# Antibody Fv against a putative quinol monooxygenase from Sphingobium

Target, putative quinol monooxygenase (possibly one domain of it): MIARHYIIHARQGEEKSVKAGLVELVELARSTPGCRGIDLLHDLDNGCRFFFLETWESVEAHKSAVNPDASALLARLIPLFDGRPEAAYCGKVSTA
Starting design, antibody Fv, heavy and light variable domains: VH: EVQLVQSGAEVKKPGESLKISCKASGYSVAKDFIGWVRQMPGKGLEWMGIIYFYDSFTRYSPSFQGQVTISADKSISTAYLQWSSLKASDTAMYYCAREDLLSWIIDYWGQGTLVTVSS VL: DIQMTQSPSSLSASVGDRVTITCQASQDIKKWLNWYQQKPGKAPKLLIYDAGKLMTGVPSRFSGSGSGTDFTLTISSLQPEDIATYYCQQNTFPTPYTFGQGTKVEIK

Computed backbone of the complex, before any changes:
């Protein structure tokens, strides 16, 4: 199991629209084969910043994933972002 | 395997229209942006614009806005670059390139389409 | 538009030499910079993405570094097959993507 971690910044003034769109994106994307879960977090110190944290069976499962409805929604949200999302594939190192 | 296959070389006269194609195969295009890149003879690479396959969301570089039309037909996984009236200055090699929506990696390039516009 | 300025425009070096190509962006592009190799008559080939991440199958003598506005491509030991033109390119969506003017690398 691995994490796919996204950091997303909304354009100033678009925070509410981005939040609503990302909530909808979670609902569309969570059922994708190979996806084990998605957490959407809102930065308490920066109202424009969101964390979209996915758990996948493997890196290969994420790279091969197909979800046209989720991809279409994401494409409509991207113009509301302040730059492209930062992303990483992460392995779990420790859990407390 | 992932491939981008472009239509063949074109020889045209000024004022003629042209539509060249870039067909994607070997994967799902649901996450694809397709970009078009111009390379004039002996010159560098110029990004022309980008299209998202699924809903045809398009952005042009300013110097190409209004000069060309970028379009796509997702049912046949094909993107297009189109001129309504060619100029001699449109003589160039044109490449398509795939960028993944999620990773933003521009990892696959078409073989190029040579367009020659001369009287 | 974000302007990308490469330096030098051309260079000539011996096999085994360390080669450095620089790329400067007109504004902060974070790490969203790609490096390409193009050989005559061929499509560009992606070598490095996100400033420093090496594409699968690219020799380890290629490396990239930098963030913000200043970026570097390094070839630690130039080989005959590295003769090509190298381009930097920013992909800071949704702004229009732009290339540097290119750097032609030759063996002397």

## The site and the starting interface

Everything below about structure or binding came out of a computer model; nothing was measured at the bench. Residues are numbered sequentially along each chain, so antibody numbering schemes do not apply.

The site was mostly helical. Target residues H62 to S64 and P68 to P79 supplied most of the surface, with A65 and V66 in the loop between them, G83, R84 and P85 in a second loop, and Y6 on a neighboring strand. It was largely a greasy, small-residue surface with a positive charge, R84, at one side.

In the starting design, the heavy chain covered the helices. S28 packed against V66, A30 against P68, and Y52 and Y54 against the stretch from P68 to A75. The K31 side chain hydrogen-bonded to the backbone of K63. F57 sat on P79, L101 on S71, L74 and I78, and W104 on I78, R84 and P85. The light chain gathered around R84: W32 packed on it, D50 formed a salt bridge with it, and N91 hydrogen-bonded to it, while F93 packed on I78.

Each step below made one or more swaps in the template, meaning the best design so far.

## Step 1: light-chain N91G

Light-chain N91G on this target was a probable impairment, according to the model. N91, in CDR-L3, had hydrogen-bonded to the target's R84. The model could not place G91 dependably, so its new contacts are unknown. Glycine has no side chain to offer R84, and losing that polar partner may have contributed. The starting design remained the template.

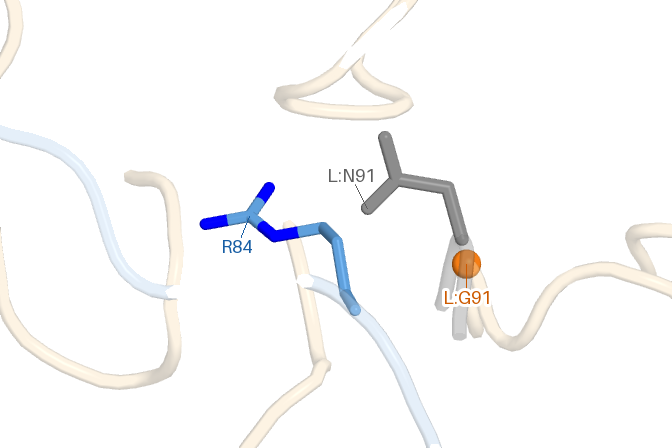
Light-chain N91G beside target R84, with the old side chain in gray, the new one in orange and the target in blue. Each close-up shows one of several predicted models, with close polar atoms joined by dashes; the description keeps to bonds found in a majority of the models.

## Step 2: heavy-chain S28T/Y52T and light-chain N91L

With heavy-chain S28T/Y52T and light-chain N91L present, the binder's hold on the target was predicted to loosen. S28 had packed on V66. Y52 had packed on S71, A72 and A75, and its side chain had hydrogen-bonded to the backbone of S71. N91 had bonded to R84. None of the three replacements received a trustworthy placement. Threonine is much smaller than tyrosine, so lost packing on the helix is a plausible cause, but the swaps were not separated. The template did not change.

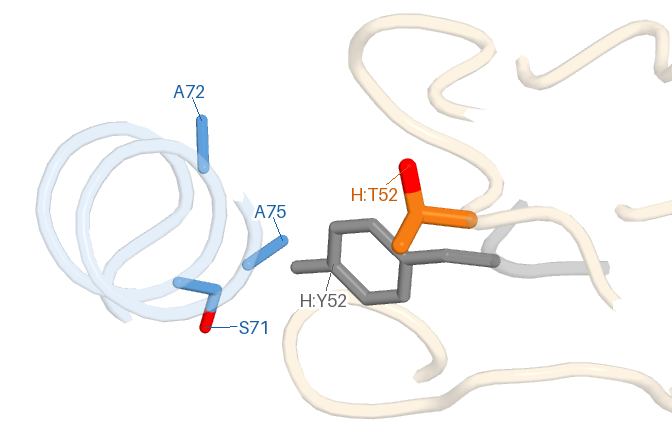
Heavy-chain Y52T beside target S71, A72 and A75.

## Step 3: heavy-chain F57W/L102G/S103V

Heavy-chain F57W/L102G/S103V was predicted to be binding-neutral. W57 packed on A75 and R76, where F57 had packed on P79. L102 and S103 had made only glancing contacts; their replacements formed hydrogen bonds through their own backbones, G102 to R4 and V103 to R84. Heavy-chain F33 now packed on A75, and light-chain F93 and P94 gained contacts with G83 and R11. Against that, Y52 lost its hydrogen bond to S71 and its packing on A75. The gains and losses probably offset each other. The template stayed as it was.

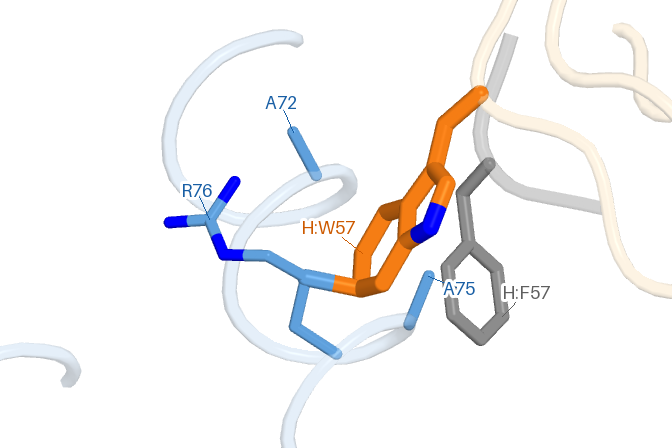
Heavy-chain F57W near target A72, A75 and R76, with the old binder laid onto the new pose.

## Step 4: heavy-chain S103T and light-chain P94T

Carrying heavy-chain S103T and light-chain P94T, the complex was predicted to be more stable than the template. Neither residue did much directly: S103 had brushed R4 and R84, and T103 touched only R84, while P94 had brushed R11 and G83, and T94 only G83. The larger shifts were elsewhere. F33 came to pack on A75, and F57 on A75 and R76, while Y52 lost its bond to S71, W104 its packing on I78, and N91 its bond to R84. The improvement may reflect a small resettling onto the helix, though the contacts do not settle it. Both swaps entered the template.

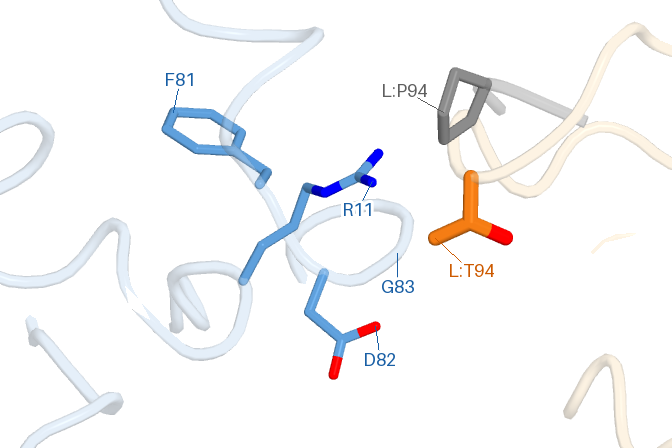
Light-chain P94T near target R11, F81, D82 and G83.

## Step 5: heavy-chain D32Y/F33W/W104E

Heavy-chain D32Y/F33W/W104E on this target was a probable improvement, again by prediction. Position 32 had no steady target contact before or after. W33 packed on A75, as F33 had. W104 had packed on Y6, R84 and P85, whereas E104 only grazed I78. In its place, the neighboring L102 packed on Y6, L74 and P85. A likely reading is that removing the bulky indole left room for the leucine, but the three swaps were tested only together. All three were carried forward.

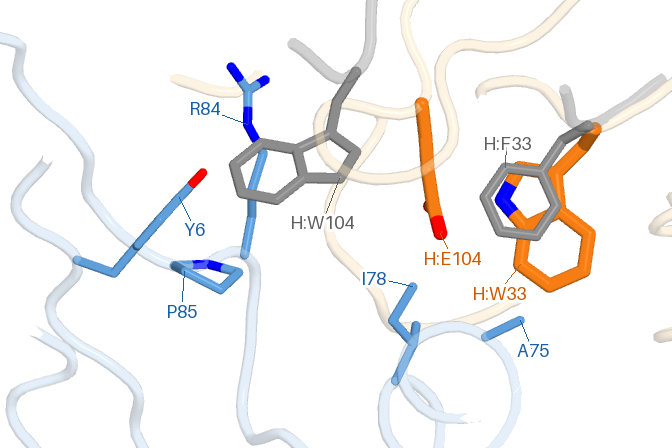
Heavy-chain W104E and F33W near target Y6, A75, I78, R84 and P85.

## Step 6: heavy-chain L101F and light-chain T94I

Provided heavy-chain L101F and light-chain T94I were present, the binder's hold on the target was expected to stay about the same. L101 had packed on S71; the larger F101 reached S71, L74 and A75. T94 had brushed R11, and I94 had no steady contact. Y54 gained a hydrogen bond to D69 and packing on A72, but F57 lost P79 and L102 lost P85. The wider reach of phenylalanine was probably paid for by those losses. Neither swap was kept.

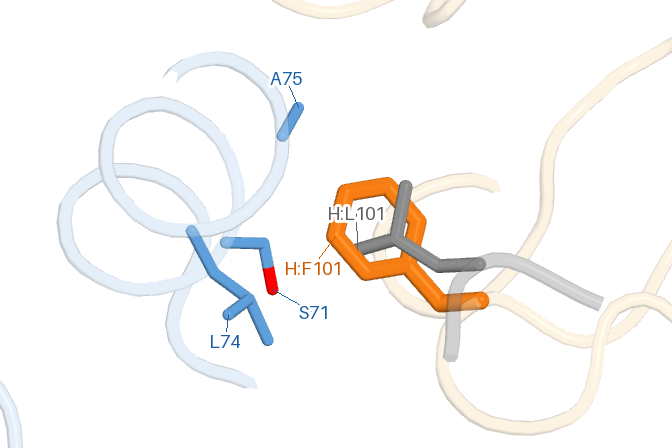
Heavy-chain L101F beside target S71, L74 and A75.

## Step 7: heavy-chain F57M and light-chain N91D

Heavy-chain F57M with light-chain N91D was a predicted loss for binding. M57 packed on the same target residues as F57 had: A75, R76 and P79. D91 formed a salt bridge with R84, where N91 had only grazed it, and L101 gained packing on A75. The contacts therefore looked as good or better and do not explain the result, nor can it be assigned to either swap. The template was unchanged.

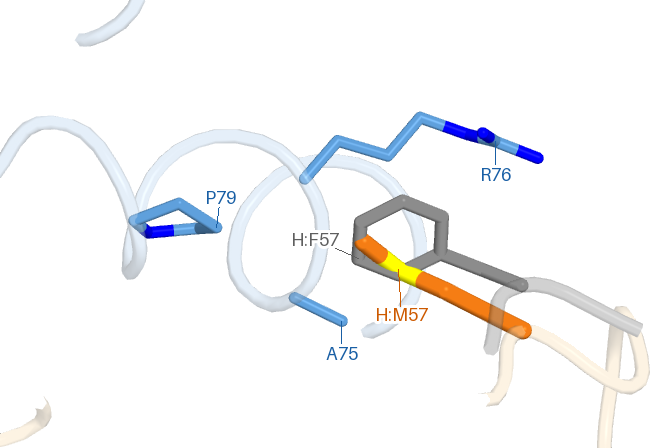
Heavy-chain F57M beside target A75, R76 and P79.

## Step 8: heavy-chain S28N

Carrying heavy-chain S28N, the complex was predicted to be as stable as the template. In the current template S28 only brushed V66, and N28 brushed A65 and V66. One small polar side chain had replaced another where contact was light, which probably left little to win or lose. The template kept S28.

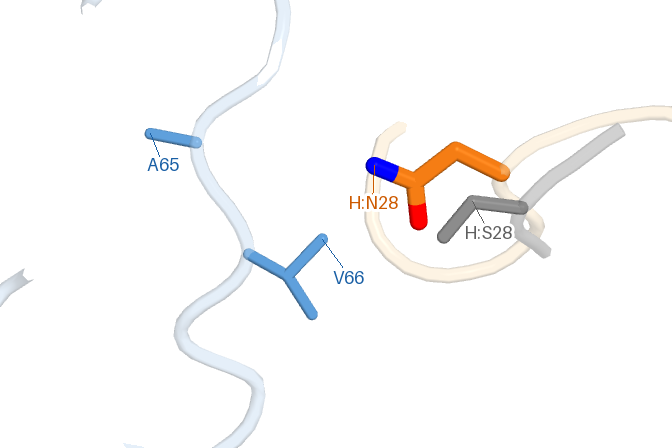
Heavy-chain S28N near target A65 and V66.

## Step 9: heavy-chain I105M and light-chain D50H

Heavy-chain I105M with light-chain D50H on this target was a probable impairment in the model. D50 had held R84 in a salt bridge; H50 merely grazed it. Position 105 touched R84 lightly either way. K31 gained packing on V66 and the N91 backbone bonded to R84, but F57 lost P79, L102 lost P85 and T103 lost R84. Giving up the negative charge opposite an arginine is the likeliest cause, though I105M was not tested apart from it. Both swaps were dropped.

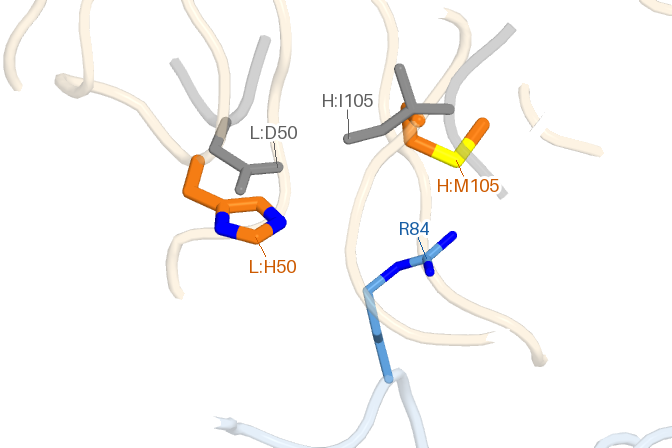
Light-chain D50H and heavy-chain I105M near target R84.

## Step 10: heavy-chain W33Y

With heavy-chain W33Y present, the binder's hold on the target was predicted to loosen. This was a single swap, so the result belongs to it. Y33 still packed on A75, as W33 had, but F57 lost its packing on P79 and L102 its packing on L74. Tyrosine is smaller than tryptophan, and probably filled the space over the helix less well. W33 stayed in the template.

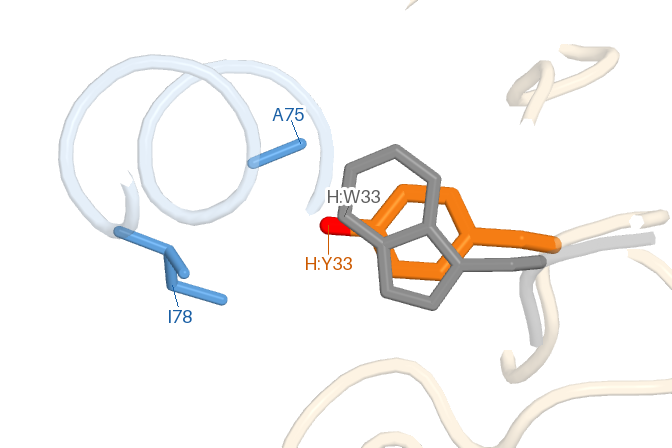
Heavy-chain W33Y near target A75 and I78.

## Step 11: heavy-chain R59L

Heavy-chain R59L was predicted to be binding-neutral. R59 had packed on P79, and L59 did the same; the only listed loss was L102's packing on P85. Proline offers no charge to pair with, so the arginine's charge probably mattered little here. The template kept R59.

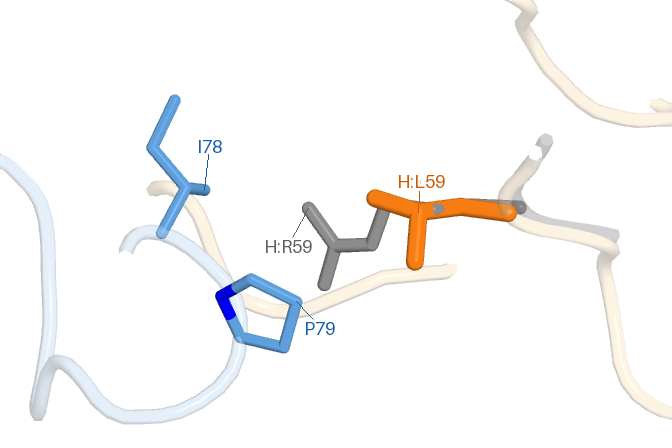
Heavy-chain R59L near target I78 and P79.

## Step 12: light-chain F93G

Carrying light-chain F93G, the complex was predicted to be more stable than the template. F93 had packed on I78, F81, G83, R84 and P85, while G93 only brushed G83 and R84. L101 gained packing on A75. Losing so much contact would ordinarily suggest the opposite result, and the contacts do not explain it; the phenylalanine may have been too bulky for a comfortable fit. G93 joined the template.

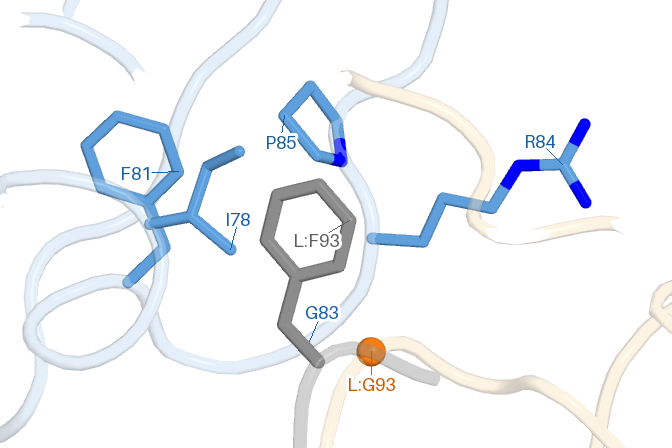
Light-chain F93G near target I78, F81, G83, R84 and P85.

## Step 13: heavy-chain L102W/E104F

Heavy-chain L102W/E104F on this target was a probable impairment, and the predicted drop was large. W102 packed on Y6, L74 and P85 just as L102 had, and F104 packed on I78, which E104 had only grazed. Contact had been added, yet the design fared far worse. Two large aromatic side chains so close together in CDR-H3 may have crowded the loop. The pair was not kept.

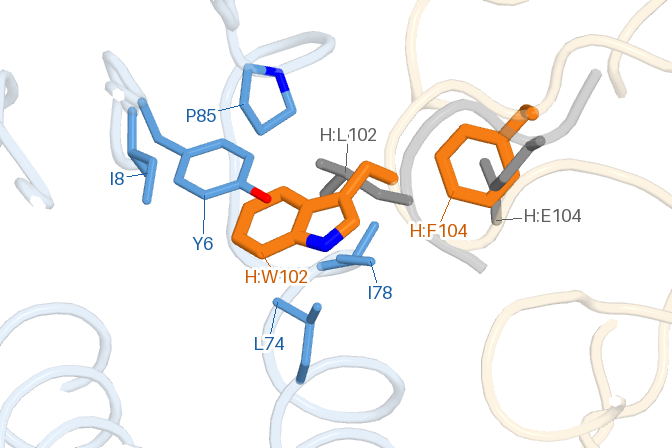
Heavy-chain L102W and E104F near target Y6, I8, L74, I78 and P85.

## Step 14: heavy-chain A30V and light-chain W32Y/N91D

Provided heavy-chain A30V and light-chain W32Y/N91D were present, the binder's hold on the target was predicted to loosen. V30 packed on V66 and P68, where A30 had touched lightly. Y32 still packed on R84, and D91 made a salt bridge with it. T103 added a backbone hydrogen bond to R84, and I105 packed there too. These gains do not explain the decline, and no single swap can be blamed. The template was unchanged.

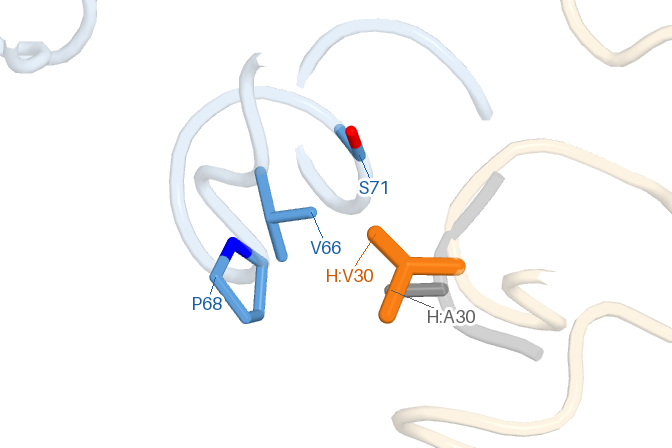
Heavy-chain A30V near target V66, P68 and S71.

## Step 15: heavy-chain A30V/Y52H

Heavy-chain A30V/Y52H was a predicted gain for binding. V30 packed on P68, which A30 had only brushed. H52 kept all of Y52's packing, on S71, A72 and A75. Y54 gained a hydrogen bond to D69 and packing on A72. Valine's extra bulk against proline is a reasonable source of benefit, but the two swaps arrived together. Both entered the template.

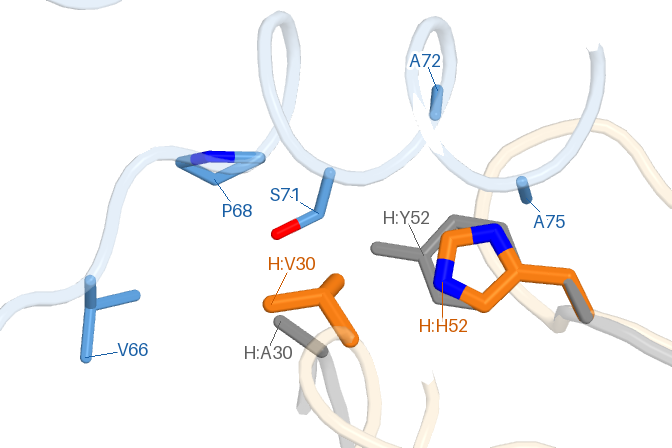
Heavy-chain Y52H and A30V near target V66, P68, S71, A72 and A75.

## Step 16: heavy-chain E99A

Carrying heavy-chain E99A, the complex was predicted to be more stable than the template. Neither E99 nor A99 had a steady target contact, but light-chain N91 regained its hydrogen bond to R84. The effect was probably indirect, through the binder's own packing or charge. A99 was carried forward.

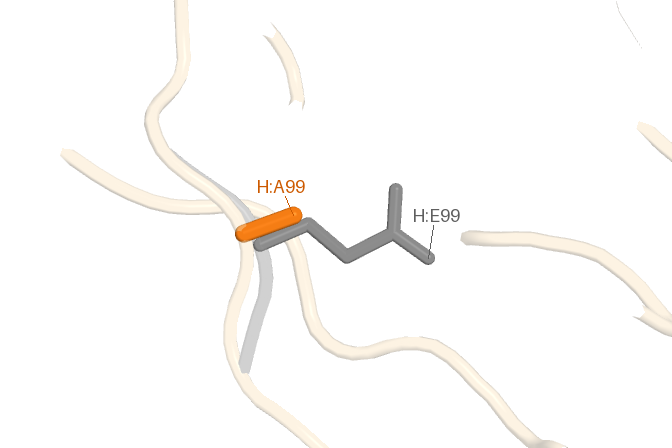
Heavy-chain E99A, with no target residue close enough to be drawn.

## The final design

The last template was the best overall, and was predicted to bind far better than the starting design. It carries heavy-chain A30V/D32Y/F33W/Y52H/E99A/S103T/W104E and light-chain F93G/P94T.

Final design, heavy and light variable domains: VH: EVQLVQSGAEVKKPGESLKISCKASGYSVVKYWIGWVRQMPGKGLEWMGIIHFYDSFTRYSPSFQGQVTISADKSISTAYLQWSSLKASDTAMYYCARADLLTEIIDYWGQGTLVTVSS VL: DIQMTQSPSSLSASVGDRVTITCQASQDIKKWLNWYQQKPGKAPKLLIYDAGKLMTGVPSRFSGSGSGTDFTLTISSLQPEDIATYYCQQNTGTTPYTFGQGTKVEIK

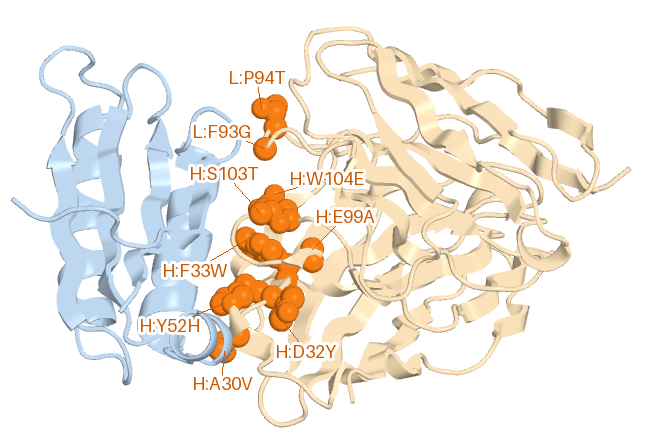
The whole final complex, target pale blue and binder pale orange, with side chains that differ from the start shown as orange spheres.

## What this target wants from a binder

The predictions favored a heavy chain that lies on the helices with compact, mostly nonpolar side chains. Tryptophan at heavy-chain 33, over A75, was preferred to tyrosine in a direct test. A ring at 52 suited S71, A72 and A75: histidine appeared in a gain and threonine in a loss, each alongside other swaps. Valine at 30 met P68, but it featured in one gain and one loss. Leucines at 101 and 102 filled the space between S71, L74, Y6 and P85. Y54, K31 and D55 also made contacts in the final model, D55 through a salt bridge with R76, but none of them was varied.

On the light chain, R84 was the anchor. An acid at 50 is the sensible choice, although its loss was tested only alongside I105M. Asparagine at 91 was favored over glycine directly; aspartate fared poorly in two combinations despite its salt bridges.

The model advises against large aromatics at heavy-chain 102 and 104 together, and against phenylalanine at light-chain 93. Heavy-chain 28 and 59 tolerated S28N and R59L. Finally, added contacts were a poor guide on their own: several designs gained them and were still predicted to bind less well.